A protein surface that mixes charged and greasy side chains is awkward to bind, because covering the nonpolar parts also strips water from nearby charges, which then need new partners. That was the problem at this site on an archaeal sigma 54 modulation protein / S30EA ribosomal protein, approached here with a nanobody. All structures and binding outcomes below were computed, and none was measured.

Target sequence: MEKTEQIQLKGIELLDEKEKKIADKLFDEYYTKIKRKIKNLTSLRIHIKEYNKEGKRKKYSINAETVSSGKIFKANSSDWNFAATIHDVFNKILTQAEHAYHTSDQH

Starting nanobody: QVQLVESGGGSVQAGGSLRLSCAASGRPLILYVVAWFRQAPGKERENVAVIRMINSETYYAESVKGRFTISRDNAKNTVYLQMNSLKPEDTAVYYCAAVGALRTGPRRPETYDYWGQGTQVTVSS

Predicted complex (target, then binder):
Amino acid sequence: MEKTEQIQLKGIELLDEKEKKIADKLFDEYYTKIKRKIKNLTSLRIHIKEYNKEGKRKKYSINAETVSSGKIFKANSSDWNFAATIHDVFNKILTQAEHAYHTSDQH
Amino acid sequence: QVQLVESGGGSVQAGGSLRLSCAASGRPLILYVVAWFRQAPGKERENVAVIRMINSETYYAESVKGRFTISRDNAKNTVYLQMNSLKPEDTAVYYCAAVGALRTGPRRPETYDYWGQGTQVTVSS
């Protein structure tokens, strides 16, 4: 029985069609960046939560976790703008990965 | 951008079997809903089978249930359509299509962003 990279998306059923299109595009773009930056990725987990405040506004909270050989990176972001929340949470992951893999000067 | 290439089409006698392959490059298929569509001459493109890769949820058109099976091999980044008990009415060009993993309405061709070139299946007799 072979085991490969695990990708888990939770909370996606809460999203409307416009949000789903945004998520599909951005998750695809960031997956490429994560694979390039994080070697031997074994797991990527994304958990989306929505909060309705009084009135009609939605606030988003996204948790992301990457697992690779010997490294786990986790991030959380919250924002009223869905795309901004996705950008922020993944950039936090990528920044952690960049810091973890830098051991010398880069130019 | 995912790129899709179908293979495995051909001619077969009624009652026979074929296995179609949809090989993907550029992106891992786990990020997508993948579907097979078919189009006979003069007819509209119709959904045959769907798999949502993240949870293996599947759907089959009523006309193919029990005869066709959609499956995947993540290591090869490939989705398959095993077609058994083929009938002349299964004759068509078969297309592989993909769209983001979260998309709803996966039986409609207009939902899909990425398409393969198609592979001909001809069932004679």

Numbering runs sequentially along each chain and follows no antibody scheme. Each mutant was compared with the parent, meaning the best design up to that point. The starting nanobody had no reliably modelled position on the target.

Pro106→Ile, in CDR3, was predicted to be neutral. The isoleucine made no consistent contact with the target, and the starting sequence remained the parent.

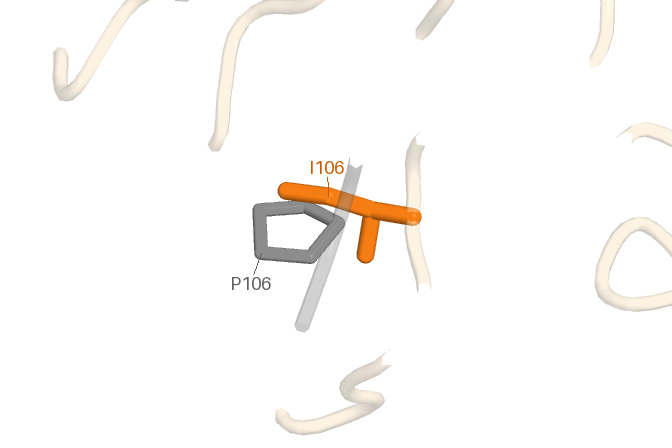
Pro106→Ile, with no target residue near enough to draw; close-ups show old side chains in gray, new ones in orange and target residues in blue. Here and below, any dashes link polar atoms that lie close in one sampled model; the discussion ignores those that don't recur across predictions.

Leu31→Gly + Leu102→Phe, in CDR1 and CDR3 respectively, ranked lower and was dropped. Neither parent nor mutant docked convincingly, so there were no contacts to explain the decline or assign it to either edit.

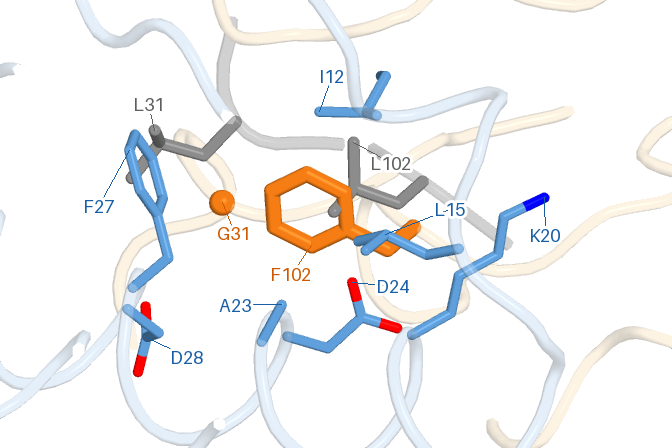
Leu31→Gly + Leu102→Phe, with target residues including Ile12, Ala23, Asp24 and Phe27.

Pro28→Ser, in CDR1, was predicted to be strongly beneficial and became the parent. The nanobody now had a credible pose, although the serine itself only grazed the target's Asp28 and Tyr31. So little contact hardly explains so large a gain. Proline restricts the backbone and lacks an amide hydrogen, so replacing it may have let CDR1 present its other residues better.

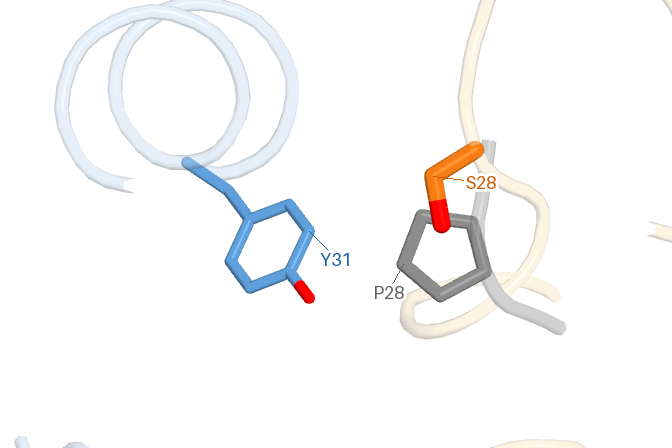
Pro28→Ser beside target Tyr31.

Pro106→Ile, tried again on this new parent, ranked higher and was carried forward. Neither residue touched the target consistently, so contacts do not account for the gain. An indirect effect on CDR3 shape is possible, perhaps one that mattered only once the nanobody had a settled pose.

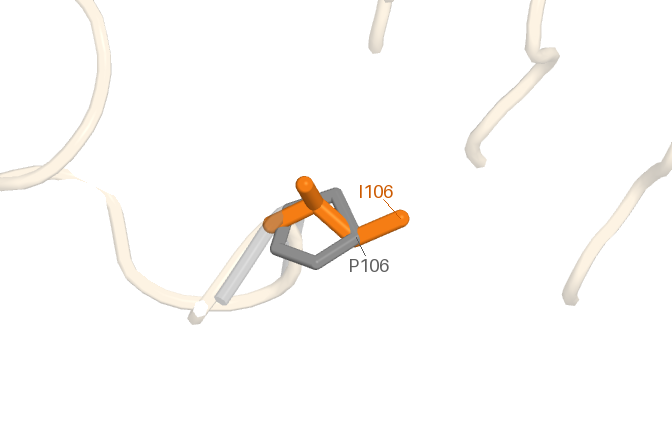
Pro106→Ile, with no target residue close enough to be shown.

Gly100→Leu, in CDR3, was computed to be highly unfavorable. The glycine had just brushed target Asp24, and with leucine there the pose became uncertain. A branched hydrocarbon may simply not have fitted so close to that carboxylate.

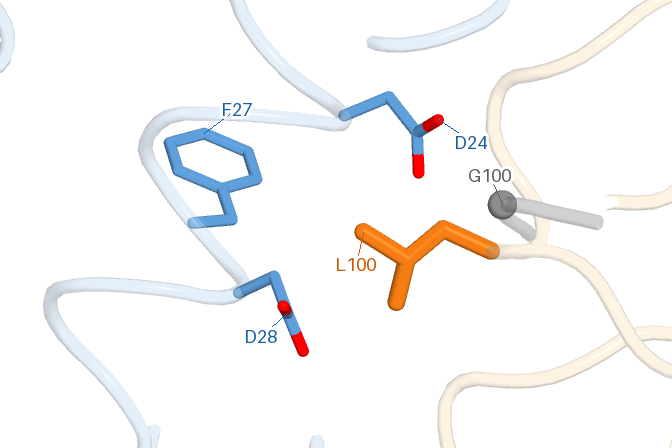
Gly100→Leu with target Asp24, Phe27 and Asp28.

Leu31→Phe underperformed badly in silico. The leucine had rested against the target's Ile7, Phe27 and Tyr31, and phenylalanine kept that hydrophobic patch while also reaching Leu9. Elsewhere, however, binder Leu102 lost its packing with target Ala23, and binder Arg103 lost its packing with Lys21. The larger ring probably shifted the nanobody, gaining contact at CDR1 at the expense of CDR3.

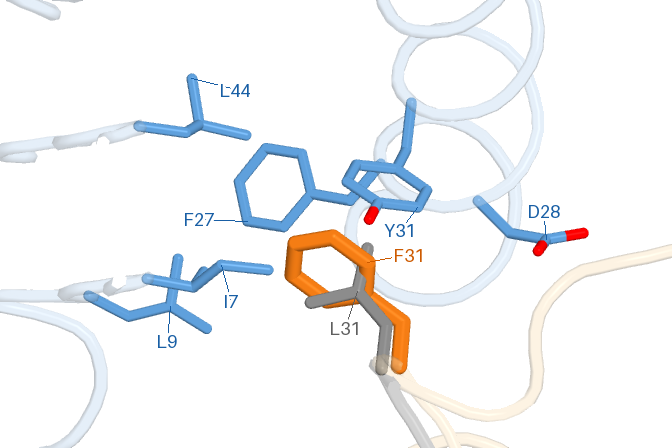
Leu31→Phe among target residues including Ile7, Leu9, Phe27 and Tyr31.

Tyr32→Ser + Leu102→Phe ranked far lower. In the parent, CDR1's Tyr32 lay against target Asp28 and hydrogen-bonded to it. Leu102 nestled among the target's Ile12, Lys20, Ala23 and Asp24, with a backbone hydrogen bond to Asp24. The mutant had no dependable pose, and either edit could have been responsible.

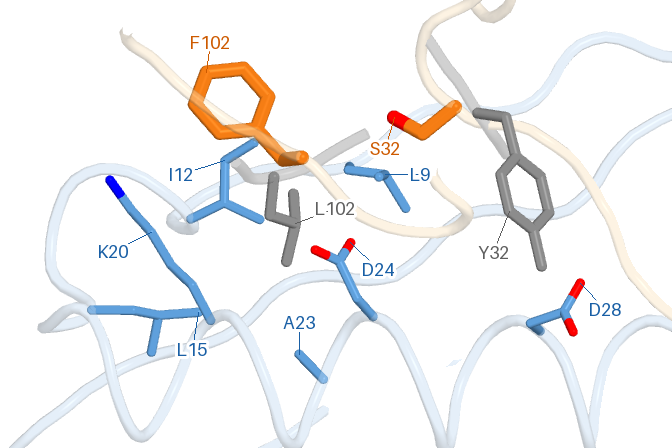
Tyr32→Ser + Leu102→Phe laid onto the parent's pose, with target residues including Ile12, Lys20, Asp24 and Asp28.

Gly100→Met was predicted to be strongly deleterious. Glycine's light touch on target Asp24 again gave way to an uncertain pose. Methionine is unbranched and flexible, so leucine's branching was unlikely to have been the whole problem.

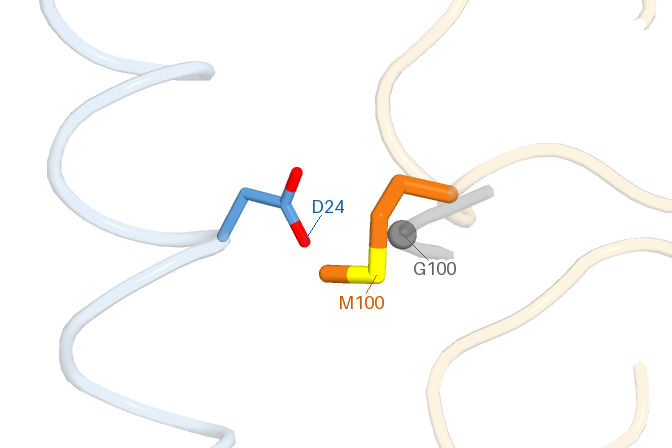
Gly100→Met next to target Asp24.

Ala101→Val, in CDR3, ranked about level with the parent and was not kept. Both residues hydrogen-bonded to target Asp24 through the backbone. A main-chain bond needs no particular side chain, which may be why the extra methyl groups made little difference.

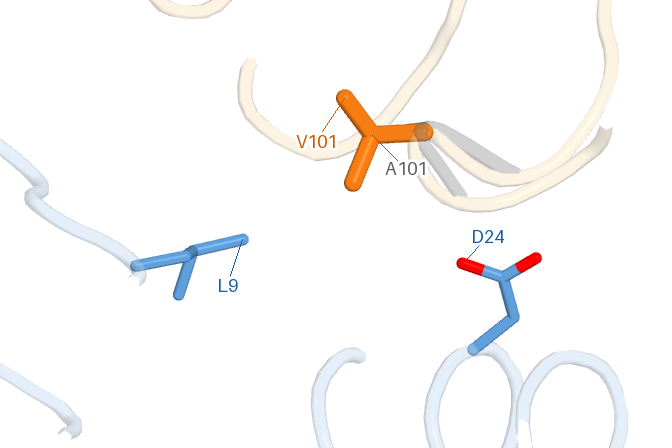
Ala101→Val with target Leu9 and Asp24.

Gly100→Arg was computed to be very unfavorable. Arginine could in principle pair with target Asp24, which the glycine had skimmed, but no reliable complex emerged. Complementary charge apparently could not make up for adding a side chain here.

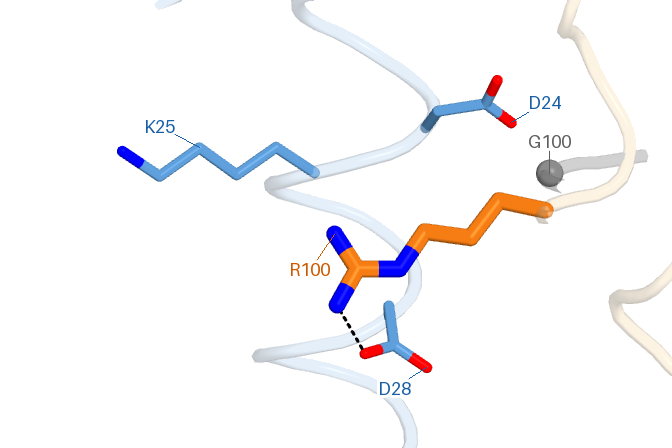
Gly100→Arg with target Asp24, Lys25 and Asp28.

Tyr32→Lys underperformed by a wide margin in silico. The tyrosine's packing and hydrogen bond with target Asp28 disappeared along with the pose. Lysine can donate hydrogen bonds to an aspartate, but its flexible chain is probably a poor substitute for a flat ring holding a hydroxyl in place.

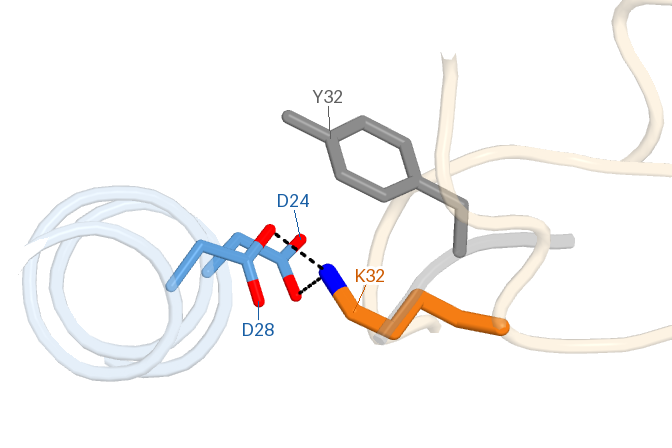
Tyr32→Lys with target Asp24 and Asp28.

Gly100→Ser also ranked far lower. Even this small polar residue, in place of the glycine beside target Asp24, left the docking unresolved. The likeliest reading is that the position had no room for a side chain, or needed a backbone conformation that only glycine adopts easily.

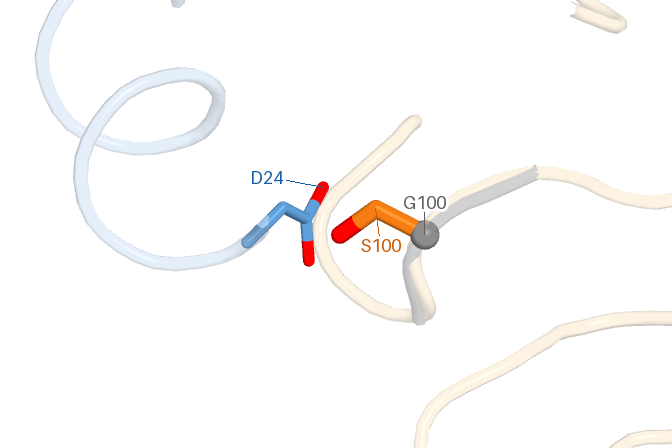
Gly100→Ser laid onto the parent's pose, near target Asp24.

Ile54→Gly + Leu102→Tyr was predicted to be severely deleterious. Ile54, in CDR2, had covered the target's strand residues Ile7 and Leu9. The mutant removed that nonpolar cover while putting a bulkier, more polar group where Leu102 had sat between Ile12 and Ala23. No trustworthy pose remained, and the two effects could not be separated.

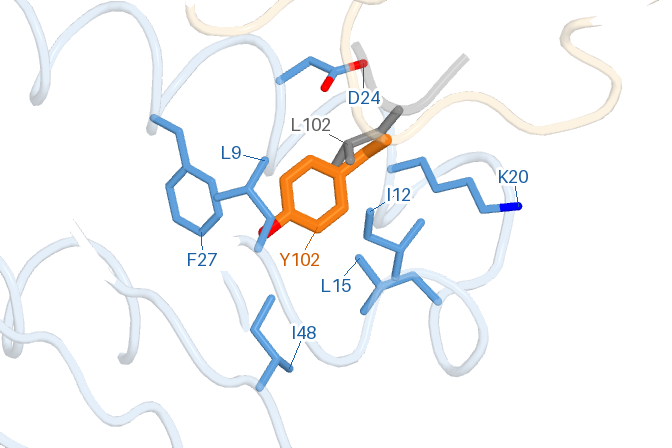
The Leu102→Tyr edit, with target residues including Ile12, Lys20, Asp24 and Phe27.

Leu102→Trp ranked far below the parent. Leucine's fit against the target's Ile12, Lys20, Ala23 and Asp24 was replaced by no well-defined interface. This single edit showed that changing position 102 was enough to upset the modelled complex, plausibly because the indole was too large for the space.

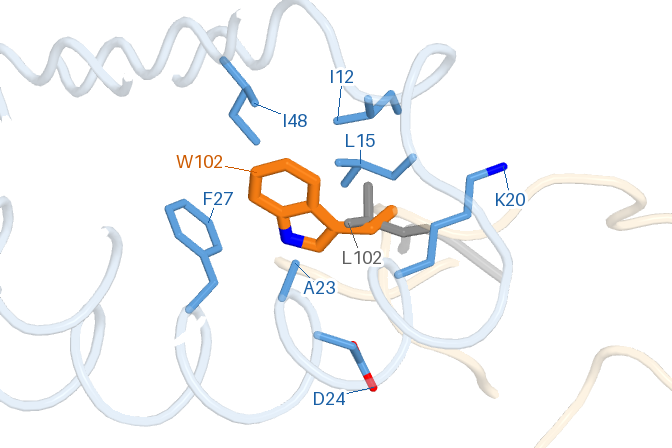
Leu102→Trp among target residues including Ile12, Leu15, Ala23 and Phe27.

With Leu102→Arg, the computed outcome was again highly unfavorable, and the pose was lost. Arginine would bring a long, charged side chain to a spot lined partly by the target's Ile12 and Ala23. Together with the aromatic substitutions, this suggested a site suited to a compact aliphatic residue.

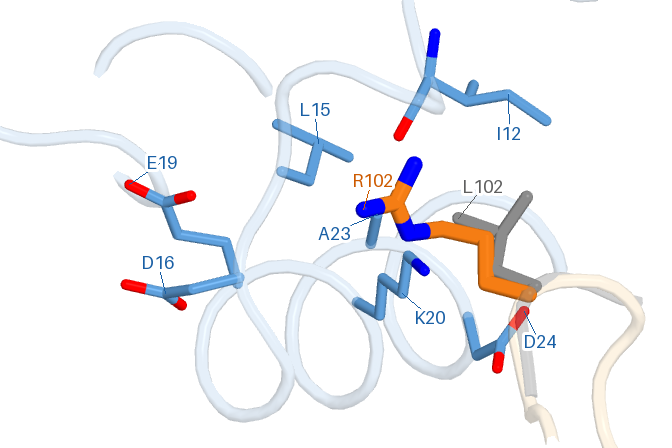
Leu102→Arg laid onto the parent's pose, with target residues including Ile12, Lys20, Ala23 and Asp24.

Tyr32→Gly was predicted to be strongly deleterious. It deleted both the ring and the hydroxyl that had engaged target Asp28, and the nanobody no longer docked convincingly. Since glycine adds neither bulk nor charge, the tyrosine itself seemed to be needed, though a looser backbone may have contributed.

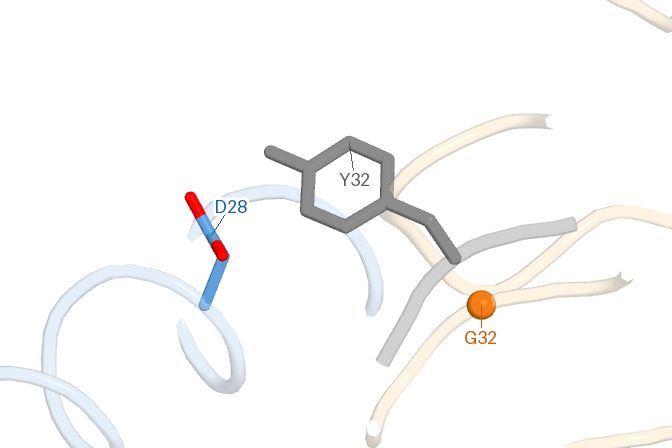
Tyr32→Gly near target Asp28.

Ala101→His + Thr104→Ser, both in CDR3, outperformed the parent in silico and replaced it. His101 kept the backbone hydrogen bond to target Asp24. Where Thr104 had only skimmed the target's Glu17 and Lys20, Ser104 hydrogen-bonded to both. A hydroxyl can donate to a carboxylate and accept from an ammonium group, and losing threonine's methyl may have eased its approach. That is an attractive explanation, but neither edit was tried alone, so the credit belongs to the pair.

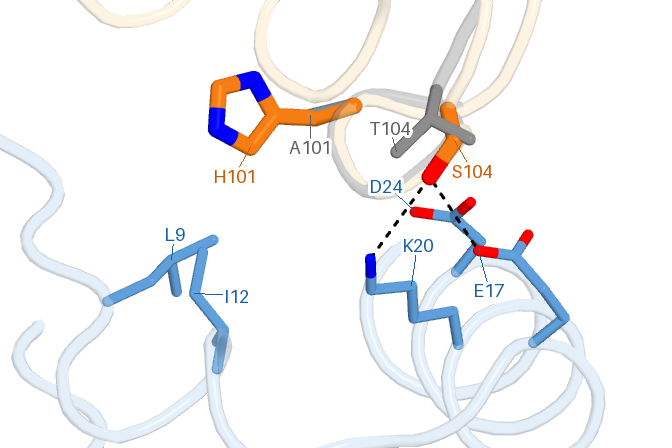
Ala101→His + Thr104→Ser, with target residues including Glu17, Lys20 and Asp24.

Arg27→Ser + Tyr32→Arg, both in CDR1, ranked far lower. Arg27 had formed a salt bridge with target Asp28 and a hydrogen bond with target Thr32, while Tyr32 had also held Asp28. Moving the positive charge to position 32 did not preserve a credible pose. Other replacements of Tyr32 had already been costly alone, so the share due to Arg27 remained unknown.

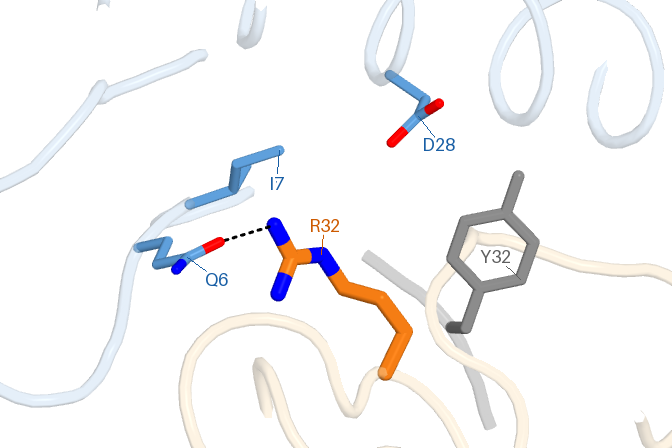
The Tyr32→Arg edit with target Gln6, Ile7 and Asp28.

Ser28→Thr + Arg103→Trp was computed to be very unfavorable. Ser28 had lightly touched the target's Asp28 and Tyr31, and CDR3's Arg103 had lain against Lys21. The mutant could not be placed reliably. Branching at position 28 might have disturbed CDR1, or the rigid indole might have fitted poorly beside the lysine, but the paired edits left that open.

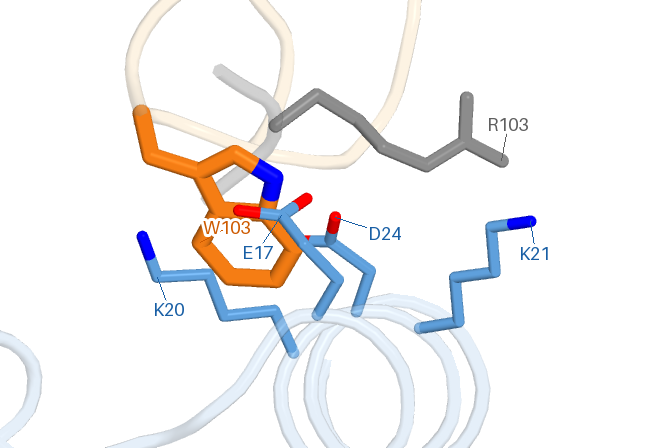
The Arg103→Trp edit laid onto the parent's pose, with target Glu17, Lys20, Lys21 and Asp24.

The best design overall carried Pro28→Ser + Ala101→His + Thr104→Ser + Pro106→Ile. It ranked far above the starting nanobody and had a confidently predicted interface.

Final sequence: QVQLVESGGGSVQAGGSLRLSCAASGRSLILYVVAWFRQAPGKERENVAVIRMINSETYYAESVKGRFTISRDNAKNTVYLQMNSLKPEDTAVYYCAAVGHLRSGIRRPETYDYWGQGTQVTVSS

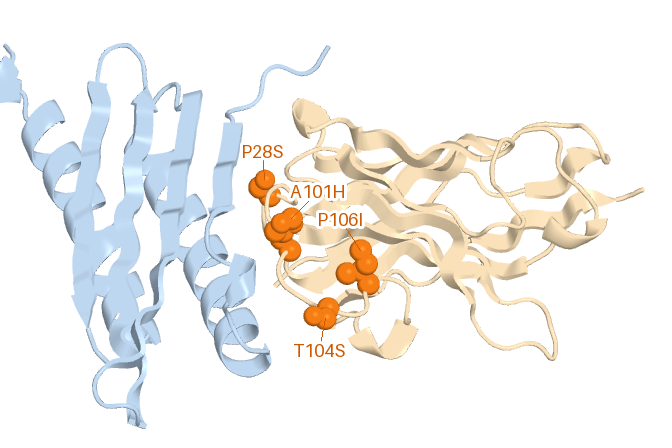
The final complex, with the target in pale blue, the binder in pale orange and side chains that differ from the start as orange spheres.

For this target, the predictions favor nonpolar cover over Ile7, Leu9, Phe27 and Tyr31, supplied collectively by the binder's Ile30, Leu31 and Ile54, with framework Asn74 resting on target Thr4. They favor polar partners for target Asp28, namely tyrosine at binder position 32 and the salt bridge from Arg27. In CDR3, they favor leucine at 102 against the target's Ile12, Lys20 and Ala23, with backbone hydrogen bonds from 101 and 102 to Asp24. The side chain at 101 appears tolerant. Arg103 lies along target Lys21, and a small hydroxyl at 104 suits Glu17 and Lys20, though neither position was tested alone.

The predictions also favor glycine at binder position 100, and serine at 28 and isoleucine at 106 over the original prolines, probably for reasons of loop shape. They argue against adding a side chain at 100, putting an aromatic ring at 31, placing a bulky or charged residue at 102, or trading Tyr32 for something small or positively charged.